Nanobody variants against a HigB family toxin

The target is a type II toxin-antitoxin system HigB family toxin from Cyanophyceae: MELIGQYQLRKDAAKYGDTHRTIEAWMRVVEEAEWSNITQVRKTYPSADYVKGRTVFNIKGNSYRLITVIDYSLQIIVYETFLTHAEYDKYQF

The starting nanobody, numbered sequentially along its chain, is: DVQLQASGGGSVQAGGSLRLSCVASQNISSFLYMGWYRQVPGSQRERVALISRKISFPAGSVEGRFTISRDNAKNSIYLQMNNLKPEDSAVYYCRARKDRSYWGQGTQVTVSS

Modelled complex:
Amino acid sequence: MELIGQYQLRKDAAKYGDTHRTIEAWMRVVEEAEWSNITQVRKTYPSADYVKGRTVFNIKGNSYRLITVIDYSLQIIVYETFLTHAEYDKYQF
Amino acid sequence: DVQLQASGGGSVQAGGSLRLSCVASQNISSFLYMGWYRQVPGSQRERVALISRKISFPAGSVEGRFTISRDNAKNSIYLQMNNLKPEDSAVYYCRARKDRSYWGQGTQVTVSS
Repeated sequence: MELIGQYQLRKDAAKYGDTHRTIEAWMRVVEEAEWSNITQVRKTYPSADYVKGRTVFNIKGNSYRLITVIDYSLQIIVYETFLTHAEYDKYQF
Repeated sequence: DVQLQASGGGSVQAGGSLRLSCVASQNISSFLYMGWYRQVPGSQRERVALISRKISFPAGSVEGRFTISRDNAKNSIYLQMNNLKPEDSAVYYCRARKDRSYWGQGTQVTVSS
């Protein structure tokens, strides 16, 4: 799929010293993926969640949440925001 | 259904500027994202820029020249097009992503050298 917002994702995740390798690996998986539904996303990322039109990935176990919007018909994934666990508990979808 | 009304197209000399507007019939704060696409006859629609609630994503081909913005109070998004080139000539379409994709009517942009 095409990832929209790579620059902003890298910038936001870089605020935390332990995310670089995991985010780059995630970006690579997304770019090679041809997911057509959330079930296929969960084959690769079993803990991925779907909330009010967003697809949420866990990064570094439970430490961070990566909020995205996936358009399966256009084969694009749009970055929305990158949150700590605490920030996610307060996030308004 | 979401209704989208695009406007602001026209003819301009190369190096000139235009500002496109797209007004939605619903509160755009509830949309997942919006954007602008363009199409030359005989080709597929090309993504020009997307905007989420906070972040804009211009396509590489227009980066530095085009700026997408949104105004929730006016239920509108905009495309500021600077330093226009003949290859920017196309019909420009507004798109909104909510439960599905909604498309506006096109507005023609023509750039002459």

Every structure and every change in binding described here is predicted by computation, and none is measured.

1. In the starting design, our first template, the binder's Tyr33 in CDR1 rests against the target's Val69 and Val78. How should the Y33L variant rank against the template in predicted binding? Below it. Leucine still reaches both valines, but the binder's Leu50 loses target Ile4, and its Ile55 loses target Gln8. The smaller side chain may support the surrounding interface less well than a ring.

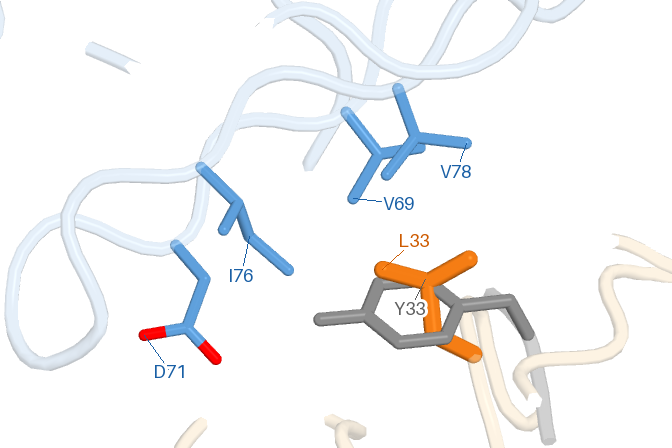
Y33L near target Val69, Asp71, Ile76 and Val78, with the old side chain gray, the new one orange and target residues blue. Throughout, dashed lines are the polar contacts of just the one model drawn; the discussion ignores those that don't recur across predictions.

2. Y33F/R97G changes that tyrosine along with the binder's Arg97 in CDR3, which forms a salt bridge with target Asp71. Is it true that this would impair recognition? No, predicted recognition stays about steady, and we keep the template. The binder shifts: Phe33 adds target Asp71 and Ile76 to the valines, Leu32 trades Gly53 and Arg54 for Asp71, and the backbone of Lys98 hydrogen-bonds to Ser73. These gains may offset the lost salt bridge.

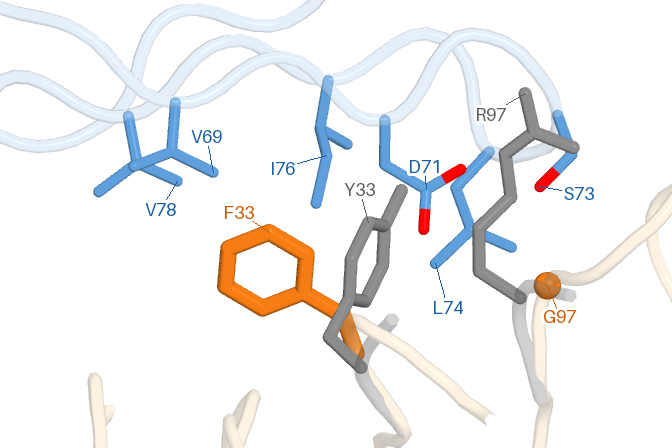
Y33F/R97G, with the old binder laid onto the new pose, near target Val69, Asp71, Ser73, Leu74, Ile76 and Val78.

3. The binder's Leu32 in CDR1 lies against target Gly53, Arg54 and Val69. Does the L32I variant bind less or more avidly than the template? Far less avidly, by prediction. It cannot be placed reliably on the target, so there are no new contacts to read. Isoleucine branches closer to the backbone, and that shape may fit poorly here.

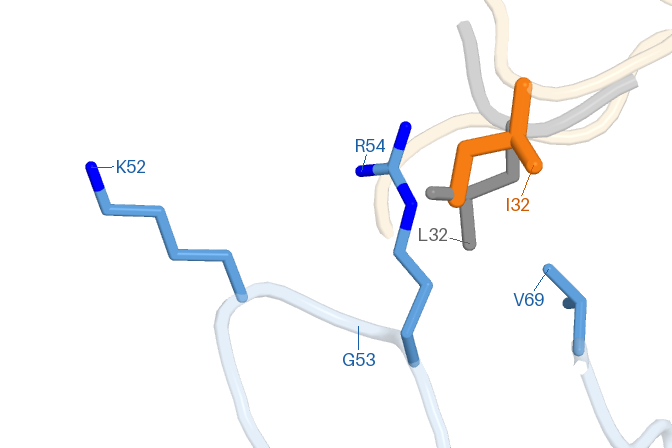
L32I near target Lys52, Gly53, Arg54 and Val69.

4. The binder's Ser101 in CDR3 only grazes target Asp71. After S101G, does the binder attach better than before? Yes, it is predicted to, and this variant becomes the template. Gly101 makes no lasting contact with the target, so the contacts do not explain the gain. Extra backbone freedom in the loop is one possibility.

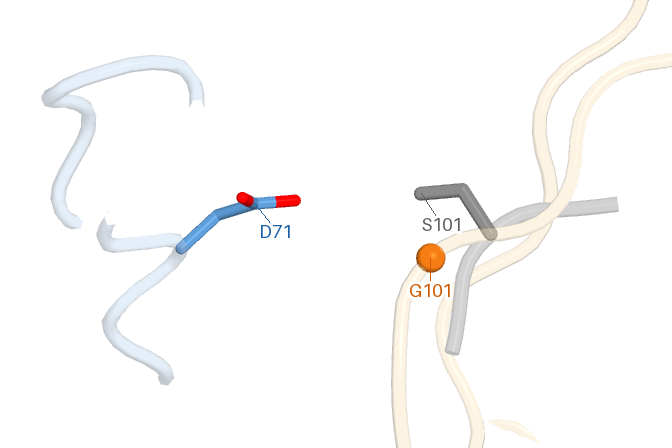
S101G near target Asp71.

5. The binder's Lys54 in CDR2 just brushes target Thr81 and Tyr91. True or false: K54D changes binding very little? False; predicted binding improves, and the swap joins the template. Asp54 has no stable target contact, but its neighbour Arg53 now leans against target Glu80, while Ile55 loses Tyr79. Reversing the charge may help settle Arg53, although the contacts leave the cause uncertain.

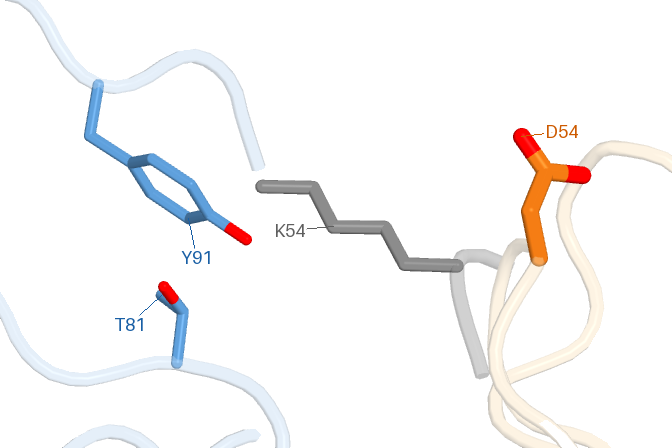
K54D near target Thr81 and Tyr91.

6. The binder's Ser52 in CDR2 is only lightly in touch with target Val78 and Glu80. Should we expect S52R to boost binding? No, expect a decline. Arg52 forms a salt bridge with Glu80 but also approaches the target's positive Arg54. The binder's Arg53 loses its packing against Glu80 and its hydrogen bond to the Gln92 backbone, and Phe57 loses Val78. Repulsion and crowding probably outweigh the new ion pair.

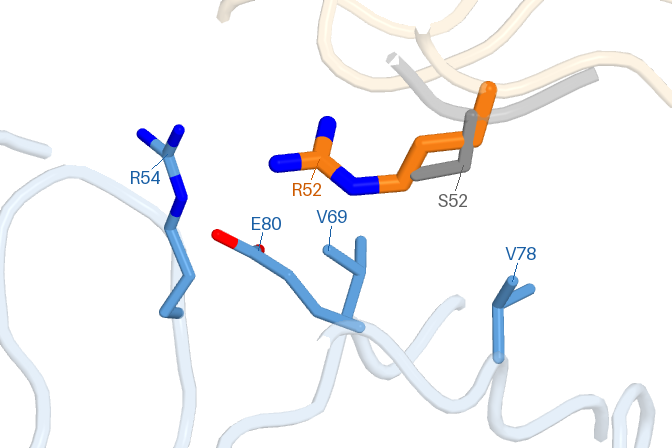
S52R near target Arg54, Val69, Val78 and Glu80.

7. The binder's Arg53 in CDR2 forms a salt bridge with target Glu80 and hydrogen-bonds to Tyr91 and the Gln92 backbone, while lying near the like-charged Arg54. Where should R53K rank against the template? About level in predicted binding, so arginine stays. Lysine keeps the salt bridge and the Tyr91 bond but loses the bond to Gln92, which suggests that this bond is dispensable.

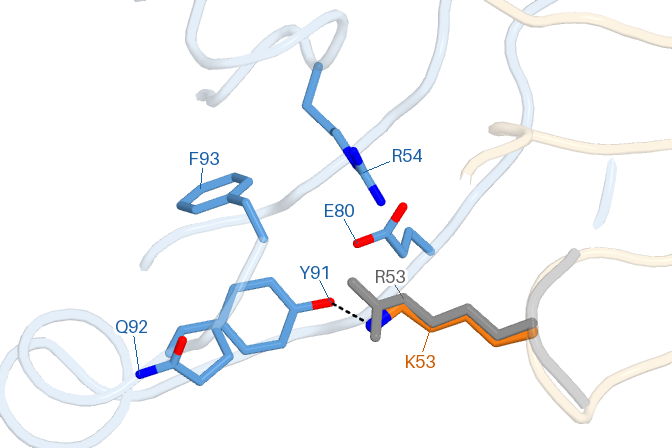
R53K near target Arg54, Glu80, Tyr91, Gln92 and Phe93.

8. In the present template, Tyr33 touches target Val69 and Val78 and hydrogen-bonds to Asp71, while Phe57 in CDR2 covers target Ile4, Gly5 and Val78. Would Y33I/F57M impair recognition? Yes, predicted recognition is severely impaired. Ile33 keeps the valines but loses Asp71, and Met57 loses Gly5. Removing both rings probably leaves a poorer fit, though we cannot divide the blame between the swaps.

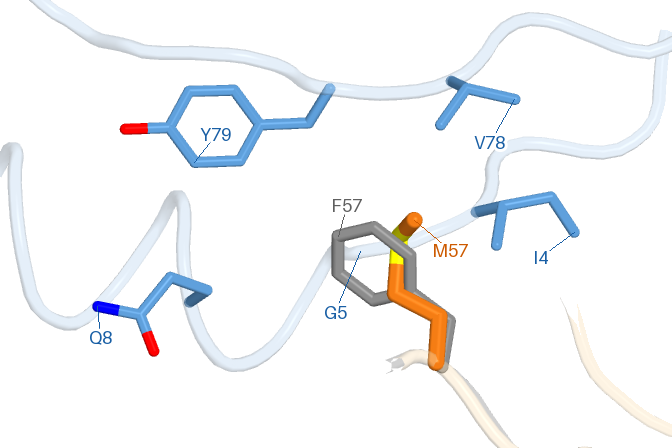
The F57M swap near target Ile4, Gly5, Gln8, Val78 and Tyr79.

9. Y33S/R53V replaces the tyrosine at target Val69, Asp71 and Val78, and the arginine at target Glu80, Tyr91 and Gln92. Does this variant bind less or more avidly? It is predicted to bind much less avidly, and no trustworthy binding position emerges. Both new side chains are probably too short to reach the old partners, but either swap could be responsible.

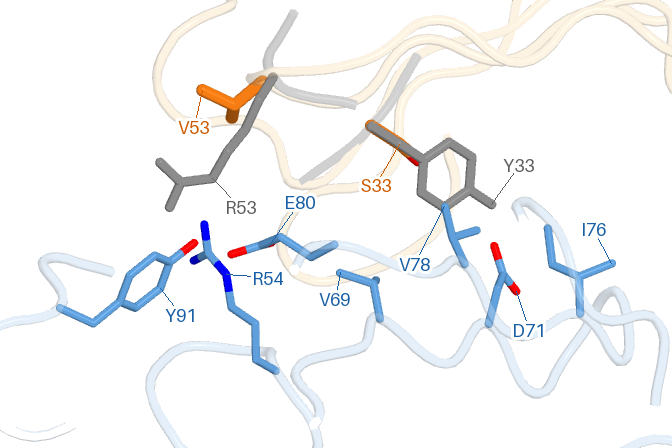
Y33S/R53V laid onto the earlier design's pose, near target Arg54, Val69, Asp71, Ile76, Val78, Glu80 and Tyr91.

10. Leu32 still meets target Gly53, Arg54 and Val69 in a template that now carries S101G/K54D. Does L32I make this binder attach better? No, it attaches far less well in the prediction. This time we can see the contacts: Ile32 keeps Arg54 and Val69 but misses Gly53, while the binder's Arg53 loses its Gln92 bond and Phe57 loses Val78. The same result on two templates suggests that leucine's exact shape matters.

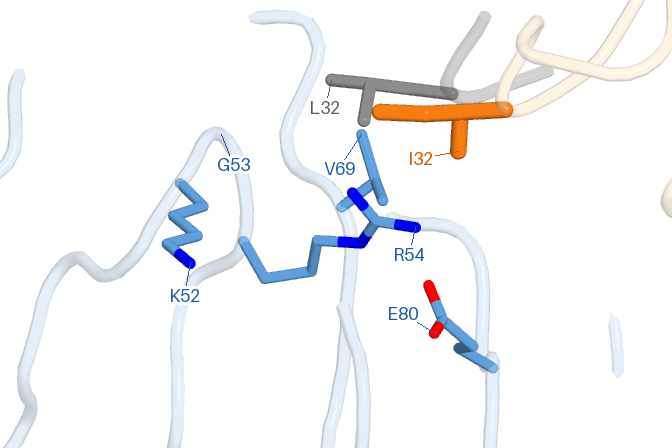
L32I near target Lys52, Gly53, Arg54, Val69 and Glu80.

11. The binder's Leu50 in CDR2 sits against target Ile4, and Tyr33 spans target Val69, Asp71 and Val78. True or false: Y33M/L50K makes little difference? False; predicted binding deteriorates sharply, and the variant finds no dependable placement. Methionine lacks the ring, and lysine would bring a charge to a hydrophobic spot. Either could be costly, and the pair cannot tell us which.

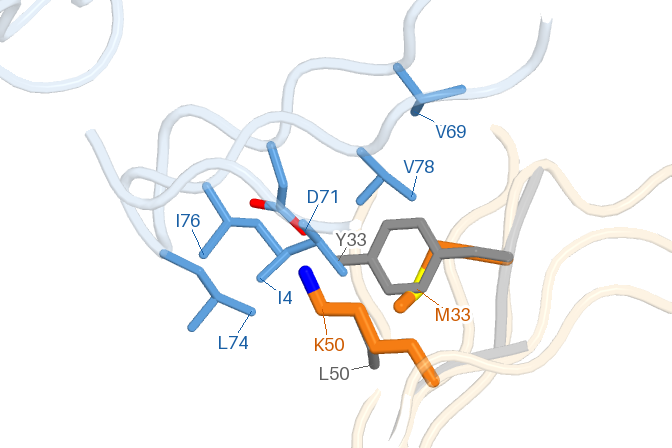
Y33M/L50K laid onto the earlier design's pose, near target Ile4, Val69, Asp71, Leu74, Ile76 and Val78.

12. The binder's Ser52 skims target Val78 and Glu80, and its Arg97 by now only skims Val69, Ile70 and Asp71. Should we expect a boost from S52I/R97L? Yes, a boost is predicted, and both swaps enter the template. Ile52 nestles against Val69, Val78 and Glu80, and Leu97 rests on Asp71. Tyr33 exchanges the valines for target Ile76, and Leu50 loses Ile4. Isoleucine plausibly fills a hydrophobic space without the charge that arginine brought, but neither swap is tested alone.

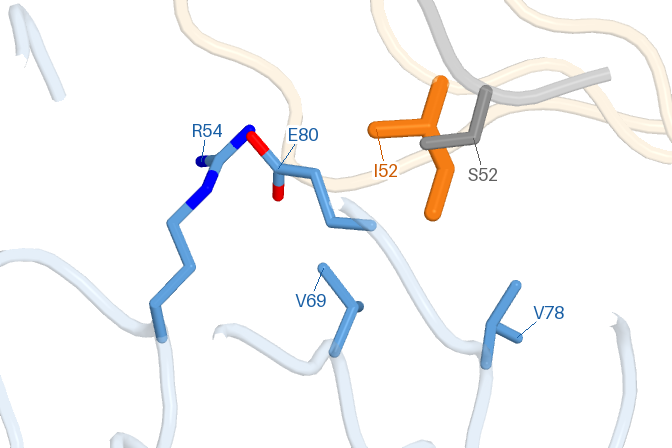
The S52I swap near target Arg54, Val69, Val78 and Glu80.

13. The binder's Tyr33 now lies against target Asp71 and Ile76, still hydrogen-bonded to the aspartate. How should Y33V rank against the template? Far below it in predicted binding. Valine reaches only Val69, giving up both of the tyrosine's partners. As with leucine earlier, hydrophobic character alone seems unable to replace the ring's breadth and reach.

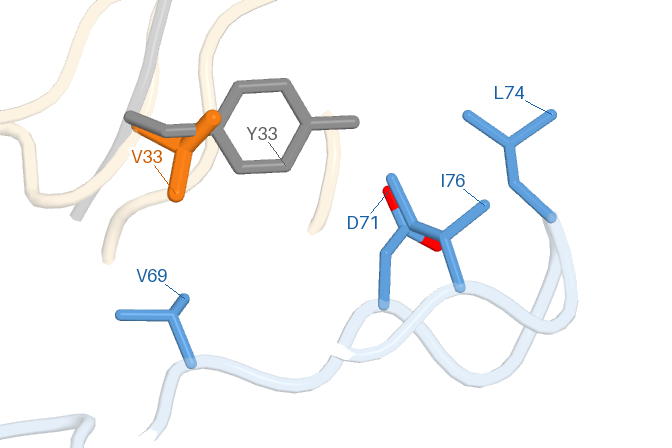
Y33V near target Val69, Asp71, Leu74 and Ile76.

14. The binder's Arg53 retains its links to target Glu80, Tyr91 and Gln92, close to the target's Arg54. Is it true that R53Y would impair recognition? No, predicted recognition holds roughly steady, and the template is unchanged. Tyr53 gives up the salt bridge and the old hydrogen bonds, but lies against Glu80 and hydrogen-bonds to Arg54. Turning a repulsion into a favorable contact may balance the losses.

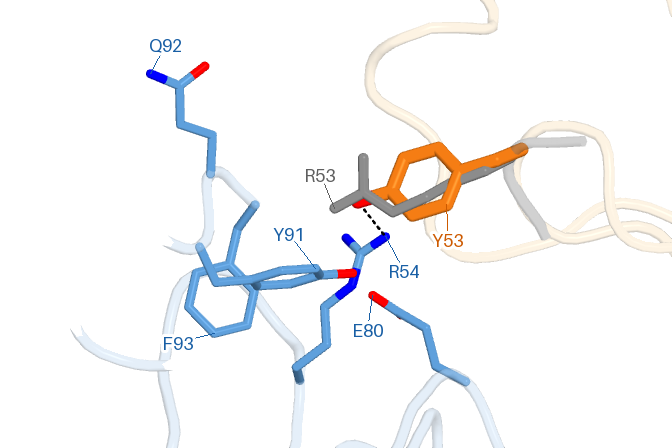
R53Y near target Arg54, Glu80, Tyr91, Gln92 and Phe93.

15. The binder's Arg95 in CDR3 forms a salt bridge with target Asp71, hydrogen-bonds to Ser73 and leans on Leu74. Does R95P bind less or more avidly than the template? Less avidly, the prediction says. Proline keeps no consistent contact with the target. The lost interactions are the likely cause, and proline may also strain the base of the loop.

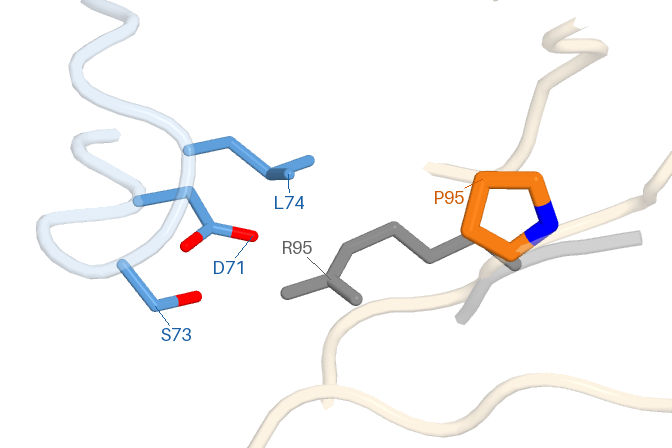
R95P near target Asp71, Ser73 and Leu74.

16. The binder's Ser56 in CDR2 has no regular partner on the target. Does the binder attach better after S56E? No, predicted attachment is about as before, and serine stays. Glutamate finds no partner either, so its charge presumably has little to attract or repel.

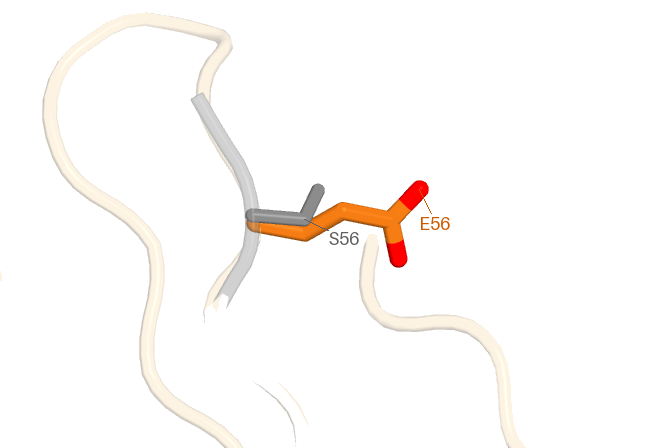
S56E, with no target residue close enough to be drawn.

17. In CDR2, the binder's Ile55 makes only glancing contact with target Glu80, and Phe57 covers target Ile4, Gly5 and Val78. True or false: I55N/F57Y changes binding very little? False; predicted binding improves, and both swaps are kept. Asn55 hydrogen-bonds to the Glu80 backbone. Tyr57 keeps the old contacts, adds Gln8 and Tyr79, and hydrogen-bonds to the Tyr79 backbone. The binder's Leu50 also meets Ile4 and Val78, and Arg53 again leans on Glu80. Pairing with the target strand's backbone probably helps, though neither swap can claim the gain alone.

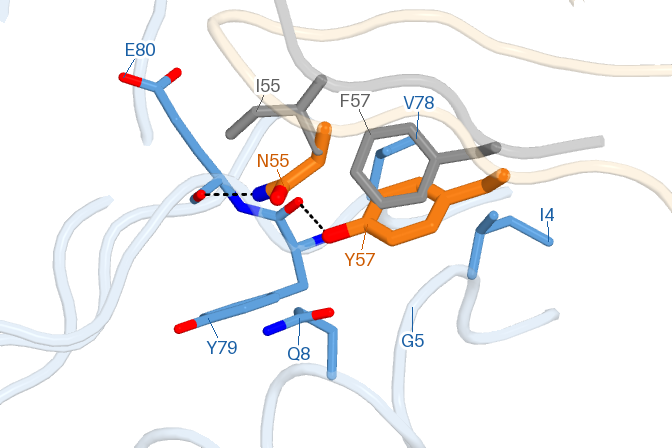
I55N/F57Y near target Ile4, Gly5, Gln8, Val78, Tyr79 and Glu80.

This last template is the best design overall. It carries S52I/K54D/I55N/F57Y/R97L/S101G, has a confidently modelled interface, and is predicted to bind far better than the start.

Its sequence is: DVQLQASGGGSVQAGGSLRLSCVASQNISSFLYMGWYRQVPGSQRERVALIIRDNSYPAGSVEGRFTISRDNAKNSIYLQMNNLKPEDSAVYYCRALKDRGYWGQGTQVTVSS

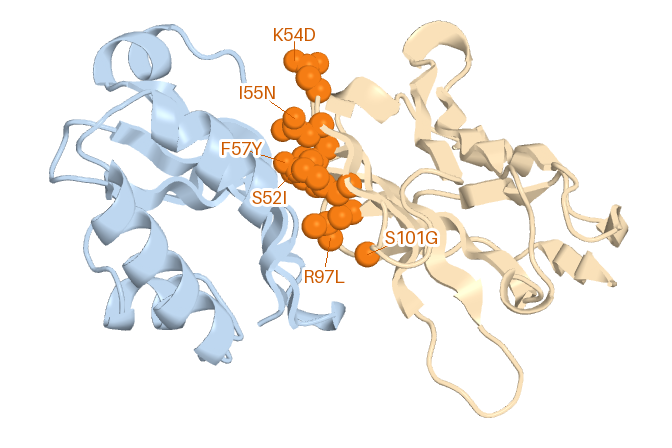
The final complex, with the target pale blue, the binder pale orange and the side chains that differ from the start shown as orange spheres.

What, then, does this target want? The predictions favor hydrophobic cover over its Ile4, Val69, Ile76 and Val78, with polar partners for Asp71 and Glu80. In the binder's CDR1, they favor leucine at 32 and an aromatic ring at 33, where tyrosine also hydrogen-bonds to Asp71. In CDR2, the favored design has hydrophobic side chains at 50 and 52, with Asn55 and Tyr57 bonding to the target's backbone, although the gains at 52, 55 and 57 all come from paired swaps. Position 53 accepts arginine, lysine or tyrosine, all long enough to reach Glu80.

In CDR3, the predictions favor keeping Arg95 against target Asp71, Ser73 and Leu74, while 97 can do without a charge. Asp54 and Gly101 help without lasting contacts of their own. The binder's framework also takes part, though it goes untested here: Arg47 pairs with target Glu2, and Tyr37 and Trp103 meet Leu74.

The predictions argue against isoleucine at 32, non-aromatic side chains at 33, arginine at 52 and proline at 95. A charge at 50 is suspect too, but is seen only alongside another swap.